Substitutions in a nanobody against a DUF1292 domain-containing protein

The target is a DUF1292 domain-containing protein from Ezakiella.

Target sequence: MPESLAVFNESGEATNYLVQARFDLNGQEYIAISSAEDLSDELLFLRVEIDGSGNTIYTEPFPMETRKLEEKYKSIKKLLN

Starting nanobody, numbered sequentially: QVQLQESGGGLVQAGGSLRLSCAASGRTSDILAVGWFRQAPGKEREFVAAIFWSTGITKYVDSVKGRFTISRDNSKNTVYLEMNSLKPEDTAVYYCGAQDISAPTGRYRNKYDYWGQGTQVTVSS

In silico complex, binder last:
């Protein structure tokens, strides 16, 4: 079953994303996601962290991380093919 | 559904060591993370350490860094908490919890969906 992530807006409406990969880069966990509802092949990346209360949170990566994240994702994709 | 069972608690002198186990069963492929928490009498449950199921990346509360190690044995669906240099302040009931990877994340957050019943750790001075 494909892993998914539902993100709720303030009105309680969900946007569903498919998790295309879950991986680490330099000891930090990330996910690559794409919209389940959109025809676009656009990938987004989120940082995956454990906060001080032990919960998992998802945050935007810094812009300077994007190139390295794209490179890592491509290498993972080659290995799965 | 995931079921969790802790073991390995006990009585130990200050400076001693214990290893706690959290055995997971059921749909363990749905685990996002496993965390250890502890609760001393009259206090709220506090986070101790957690490990991401797939990547093995860990997080510790500052008070246990360098003394506690969380790890996972993939072959046994078991998460361990190795506790060294124990102090009386570590006395508590220790709980393991697991996050379900498929649970709704609402506002970019996963909380713990499953809990064990706890194991007592008592550190005497």
């Amino acid at each position: 079953m494909p892993e998914s992530l539902a993100v709720f807006n303030e009105s309680g409406e969900a946007t569903n994303y498919l998790v295309q990969a879950r991986f680490d880069l330099n000891g930090q966990e990330y996910i690559a996601i794409s919209s389940a509802e959109d025809l676009s092949d656009e990938l987004l990346f989120l940082r995956v962290e454990i906060d001080g209360s032990g919960n998992t949170i998802y945050t935007e990566p810094f812009p300077m991380e994007t190139r390295k994240l794209e490179e890592k994702y491509k290498s993972i994709k080659k290995l799965l093919n | 559904q995931v079921q969790l069972q802790e073991s390995g608690g006990g009585l130990v002198q200050a400076g001693g060591s214990l290893r706690l186990s959290c055995a997971a069963s059921g749909r363990t492929s749905d685990i996002l993370a496993v965390g250890w928490f502890r609760q001393a009498p009259g206090k709220e449950r506090e986070f101790v350490a957690a490990i991401f199921w797939s990547t093995g990346i860990t997080k510790y509360v500052d008070s246990v860094k360098g003394r506690f190690t969380i790890s996972r044995d993939n072959s046994k669906n078991t998460v361990y908490l190795e506790m060294n240099s124990l102090k009386p302040e570590d006395t508590a009931v220790y709980y393991c919890g697991a996050q379900d990877i498929s649970a709704p994340t609402g506002r970019y957050r996963n909380k713990y969906d499953y809990w064990g019943q706890g194991t007592q750790v008592t550190v005497s001075s």

Every structure and binding effect described here is predicted by computation, not measured.

Round 1 tests K59M/T105V. Binder Lys59 lies against target Ile50, while binder Thr105 touches target Leu5 and hydrogen-bonds to the Ala6 backbone. Predicted affinity is much lower than for the starting design, and no reliable complex emerges. Valine lacks threonine's hydroxyl, but either substitution could be responsible.

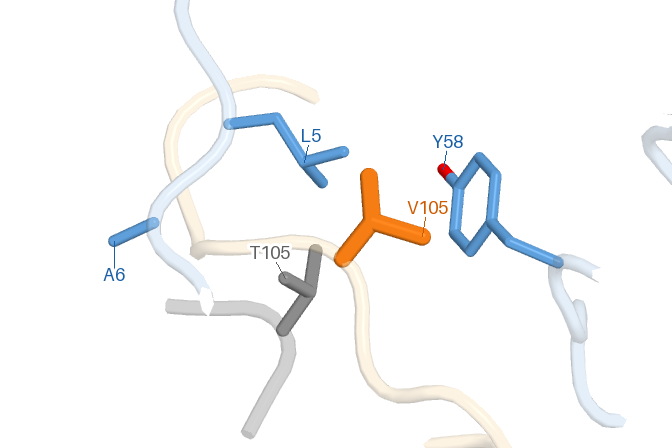
T105V overlaid on the earlier pose near target Leu5 and Ala6, with the old side chain gray, the new one orange and target residues blue. Dashes in these pictures mark polar contacts in a single prediction; the description keeps to bonds found in a majority of the models.

Round 2 applies F52Q/R107I to the starting design. In CDR2, Phe52 contacts target Glu29, Val48, Glu49, Ile50 and Thr56; binder Arg107 has no consistent partner. The pair is expected to hurt greatly, and placement becomes uncertain. Polar glutamine probably covers this partly hydrophobic patch poorly.

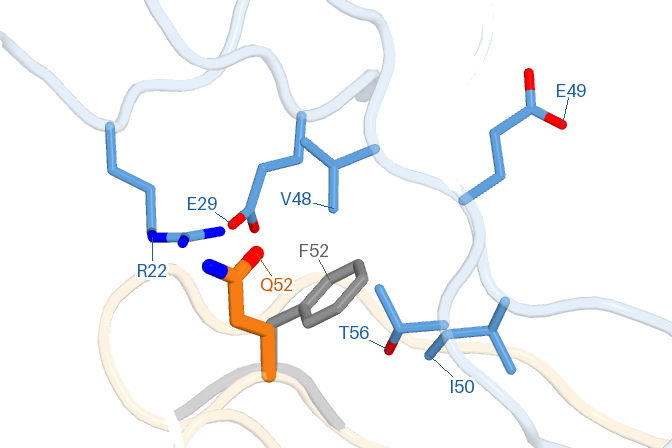
F52Q overlaid on the earlier pose near target Glu29, Val48 and Ile50.

Round 3 combines S54I/G106D/R109A. Binder Ser54 grazes target Arg22 and Glu29, binder Gly106 grazes target Phe8, and binder Arg109 touches target Ile57 and forms a salt bridge with Asp51. Predicted binding is improved, and all three are kept. The binder's Ile54 and Ile31 backbone now engage target Arg22, and its Ile101 reaches target Val19. Binder Asp106 and Ala109 make little contact, so gains elsewhere may outweigh the lost salt bridge.

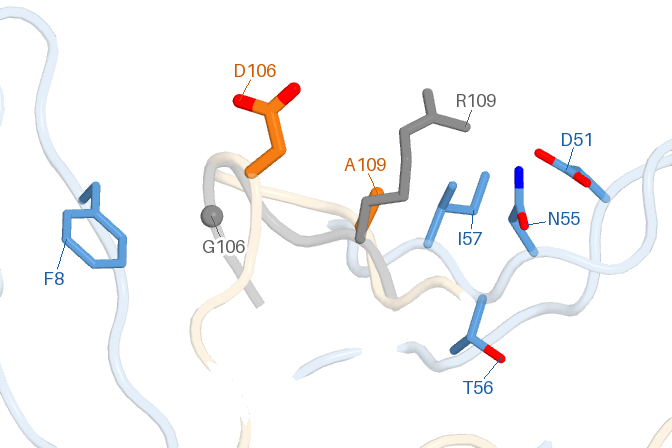
R109A and G106D near target Phe8, Asp51 and Ile57.

Round 4 introduces I101W/S102N in CDR3, where Ile101 rests on target Glu3, Val19 and Arg22, and Ser102 brushes target Ser4. The modelled interaction is weaker than in the best design so far. Binder Trp101 touches target Pro2 and Glu3, and binder Asn102 finds no steady partner. Other contacts with target Arg22 and Tyr58 disappear, perhaps because tryptophan fits poorly.

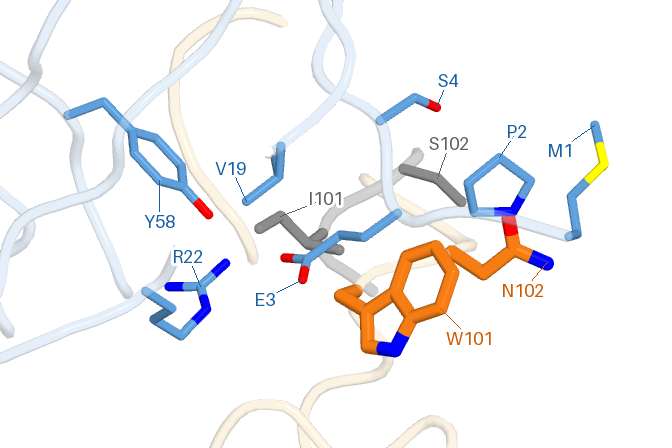
I101W and S102N near target Glu3, Ser4, Val19 and Arg22.

Round 5 makes D30S/Y108K. Binder Asp30 lightly touches target Glu3 and Arg22, and binder Tyr108 shares a backbone hydrogen bond with target Tyr58. Predicted affinity is higher, making this the best design so far. Binder Ser30 and Lys108 touch the target only lightly here, but binder Ser29 gains a hydrogen bond to target Glu3. Removing a negative charge near that glutamate may contribute.

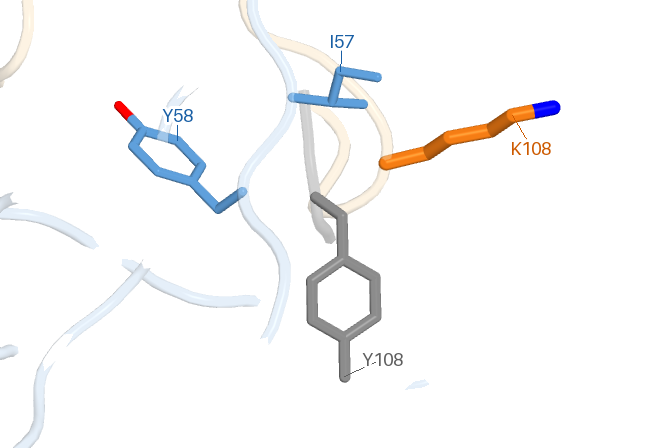
Y108K beside target Ile57 and Tyr58.

In round 6, Y112F removes the hydroxyl from a CDR3 tyrosine that lies on target Gly54 and hydrogen-bonds to its backbone. The predicted effect is negative. Binder Phe112 only skims that glycine, and binder Leu32 and Phe52 lose target Thr56, despite some new contacts elsewhere. The hydroxyl likely helps seat the nanobody.

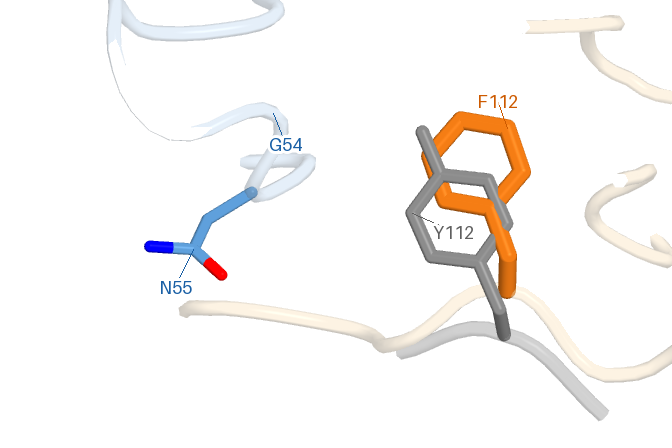
Y112F beside target Gly54 and Asn55.

Round 7 tests L32Y/A50Y/N110H. Binder Leu32 and Ala50 contact target Thr56 and Ile50, respectively; binder Asn110 pairs with the target Thr56 backbone and hydrogen-bonds to Tyr58. Predicted binding is sharply reduced, with no dependable pose. The added bulk may crowd the interface, although the substitutions cannot be separated.

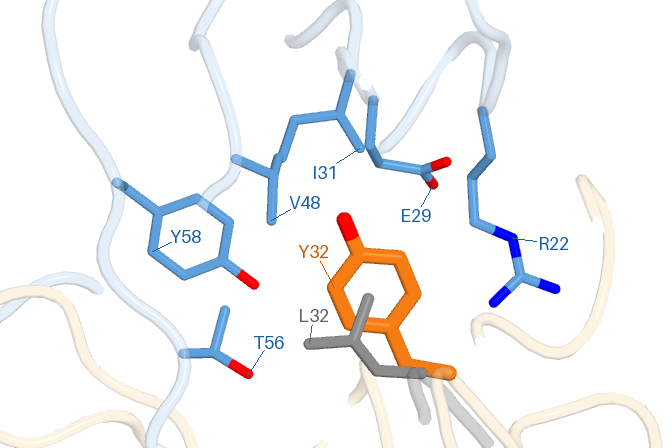
L32Y near target Ile31, Val48 and Thr56.

Round 8 brings A33G/Q99E/P104H. Binder Ala33 grazes target Thr56, binder Gln99 hydrogen-bonds to target Thr56 and the Gly54 backbone, and binder Pro104 rests on target Phe8. The modelled interaction gets far weaker and its geometry is unresolved. One possible cause is that glutamate cannot donate hydrogen bonds as glutamine does.

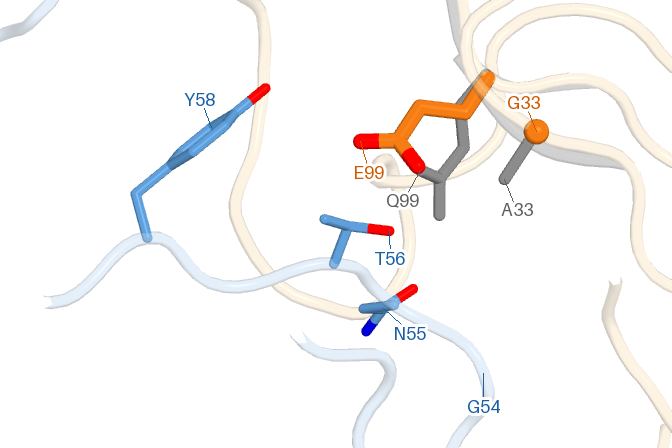
Q99E and A33G overlaid on the earlier pose near target Gly54 and Thr56.

Round 9 combines S29G/F52N/R107Q. Binder Ser29 hydrogen-bonds to target Glu3 and Arg22, binder Phe52 covers the patch around target Val48, and binder Arg107 brushes target Phe8. Predicted affinity is far lower, and the nanobody cannot be placed reliably. Losing the aromatic ring is again a plausible cause, as is losing the serine hydroxyl.

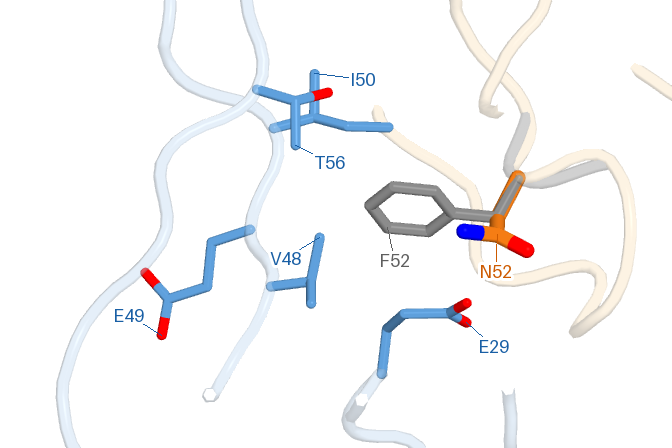
F52N overlaid on the earlier pose near target Val48, Ile50 and Thr56.

In round 10, L32S replaces the CDR1 leucine that contacts target Thr56. This is expected to hurt substantially. Binder Ser32 merely brushes target Arg22, while binder Ser29 loses its bond to target Glu3 and binder Phe52 leaves target Thr56. Leucine probably supplies a nonpolar filling that also supports its neighbours.

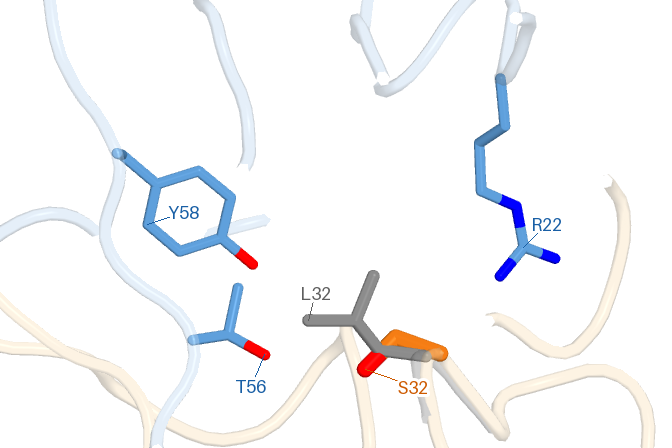
L32S near target Arg22, Thr56 and Tyr58.

Round 11 tests F52L/S102G/N110I. Binder Phe52 lies over target Val48 and Ile50, binder Ser102 hydrogen-bonds to the target Ser4 backbone, and binder Asn110 bonds to target Thr56 and Tyr58. The predicted effect is strongly negative, leaving no trustworthy pose. Leucine may be an inadequate substitute for the flat ring, though the accompanying substitutions could equally be responsible.

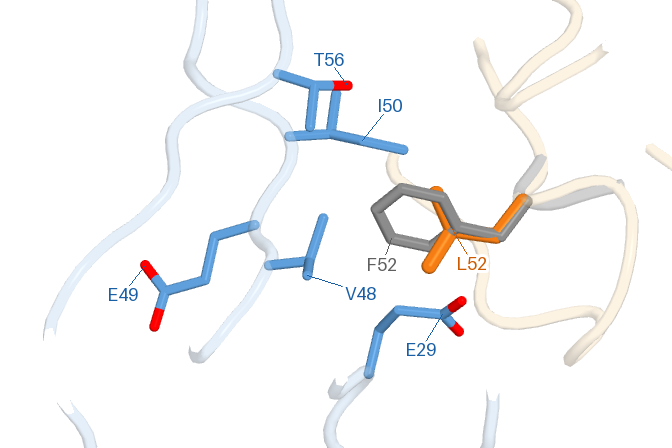
F52L overlaid on the earlier pose near target Val48, Ile50 and Thr56.

Round 12 makes I101S, shortening the binder side chain that meets target Glu3, Val19 and Arg22. Predicted binding is greatly reduced. Serine hardly reaches the target, and the hydrogen bonds from binder Ser29 and Ile31 vanish. Together with round 4, this suggests that a medium-sized hydrophobic residue here helps hold CDR1 against the target.

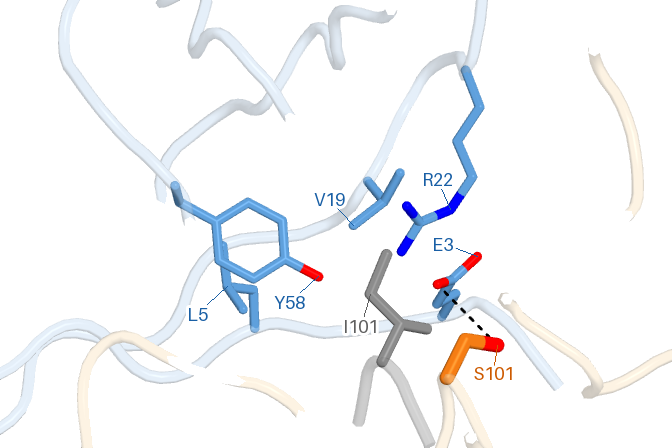
I101S near target Glu3, Val19 and Arg22.

Round 13 applies R27L/L32T to CDR1, where Arg27 forms a salt bridge with target Glu3 and Leu32 contacts target Thr56. The modelled interaction is much weaker, and no clear binding arrangement results. Both the lost charge pair and the smaller side chain at position 32 could contribute.

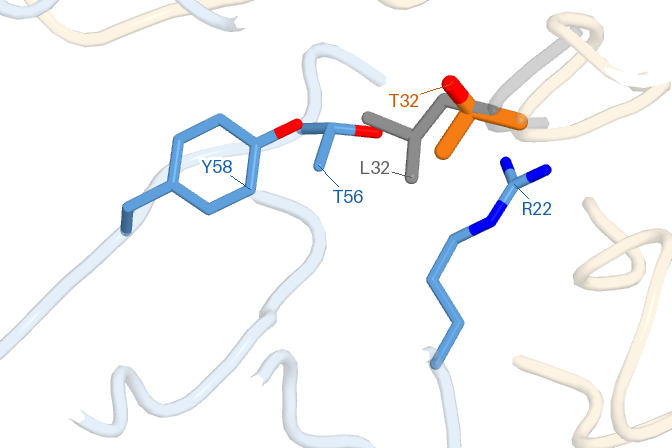
L32T near target Arg22, Thr56 and Tyr58.

In round 14, N110W replaces the CDR3 asparagine that pairs with the target Thr56 backbone and touches and hydrogen-bonds to Tyr58. Predicted affinity is much higher, and the variant becomes the best design so far. Tryptophan keeps the backbone bond and spreads across target Leu5, Ile31, Thr56 and Tyr58, while binder Pro104 also reaches target Leu5. The indole appears to fill a largely hydrophobic space that asparagine leaves open, more than compensating for the lost hydrogen bond.

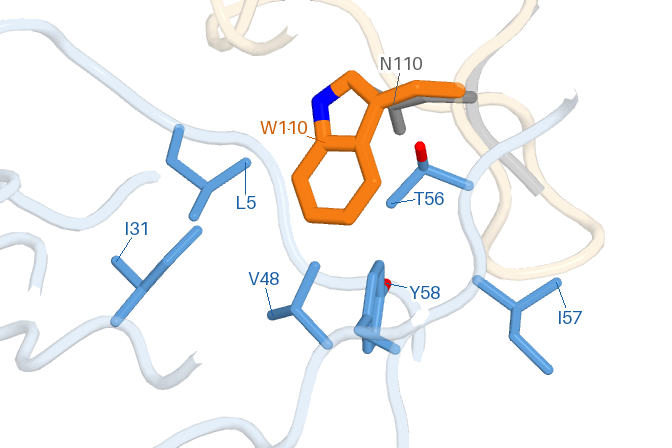
N110W among target Leu5, Ile31, Thr56 and Tyr58.

Round 15 tests L32W, enlarging the binder residue that rests on target Thr56. Predicted binding is reduced relative to the round 14 design. Tryptophan touches target Ile31 and Val48 as well as Thr56, but binder Pro104 loses target Leu5. It may compete for space with binder Trp110, which also contacts target Ile31 and Thr56.

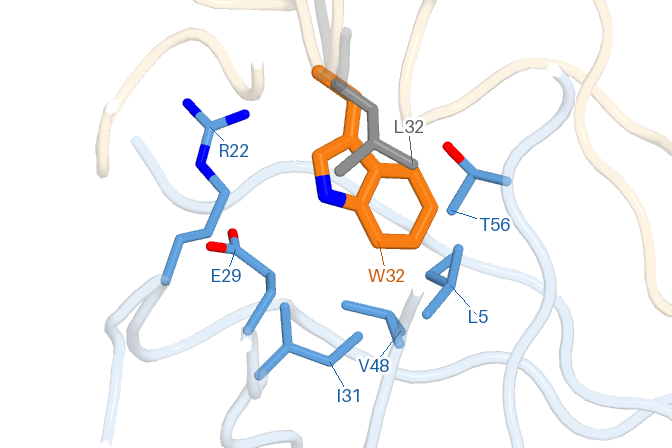
L32W near target Ile31, Val48 and Thr56.

Round 16 introduces K108E/A109E. In this model binder Lys108 lies against target Tyr58 with a backbone hydrogen bond, and binder Ala109 grazes target Thr56 and Ile57. Predicted binding is essentially unchanged, and the pair is not kept. Binder Glu108 preserves both contacts, suggesting that its charge matters little. Binder Glu109 leans on target Ile57, a gain possibly offset by repulsion from nearby Asp51.

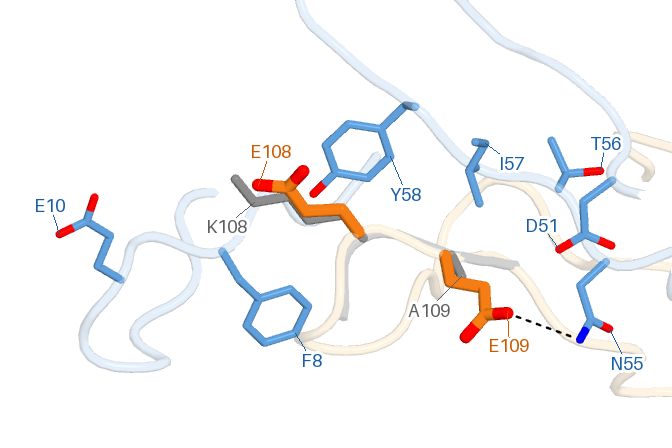
K108E and A109E near target Asp51, Ile57 and Tyr58.

In round 17, Y112K replaces the binder tyrosine that covers target Gly54 and bonds to its backbone. The predicted effect is large and negative. Lysine retains a hydrogen bond but no longer lies on the glycine. Binder Phe37 moves in, while binder Phe52 loses target Glu49 and Thr56. Taken with round 6, this suggests that both ring and hydroxyl matter.

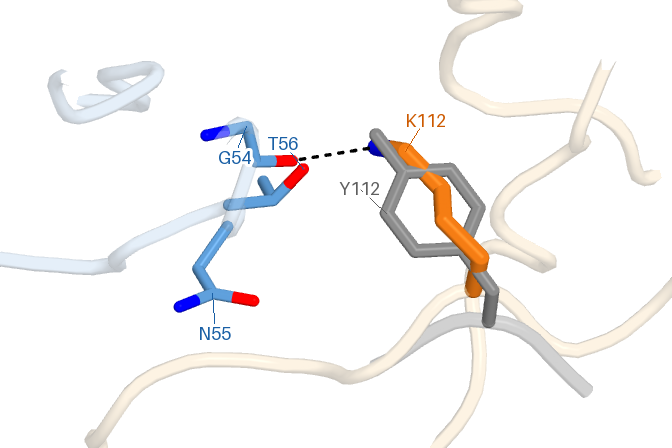
Y112K near target Gly54, Asn55 and Thr56.

The best design overall comes from round 14 and carries D30S/S54I/G106D/Y108K/R109A/N110W. Its interface is confidently modelled, and its predicted affinity is far higher than that of the starting nanobody.

Final sequence: QVQLQESGGGLVQAGGSLRLSCAASGRTSSILAVGWFRQAPGKEREFVAAIFWITGITKYVDSVKGRFTISRDNSKNTVYLEMNSLKPEDTAVYYCGAQDISAPTDRKAWKYDYWGQGTQVTVSS

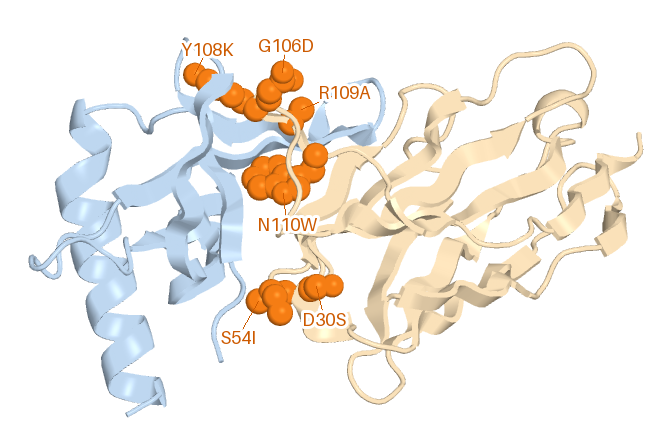
The final complex, with the target pale blue, the binder pale orange and side chains that differ from the start as orange spheres.

The predictions favor a binder that covers the target's hydrophobic strand surface while hydrogen-bonding to its exposed backbone. Single substitutions give the clearest guidance: a large aromatic at binder position 110 against target Leu5, Ile31 and Tyr58; medium-sized aliphatic side chains at 32, against target Thr56, and at 101, against target Val19 and Arg22; and tyrosine at 112, against target Gly54. Combined substitutions suggest, less firmly, keeping binder Phe52 over target Val48 and Ile50, binder Gln99 as a hydrogen-bonding partner for target Gly54 and Thr56, and binder Arg27 and Ser29 near target Glu3. Binder positions 108 and 109 appear tolerant of different charges, and the salt bridge to target Asp51 seems dispensable. The models argue against small polar residues at binder positions 32 and 101, tryptophan at 32 and probably 101, and giving up either the ring or the hydroxyl of binder Tyr112.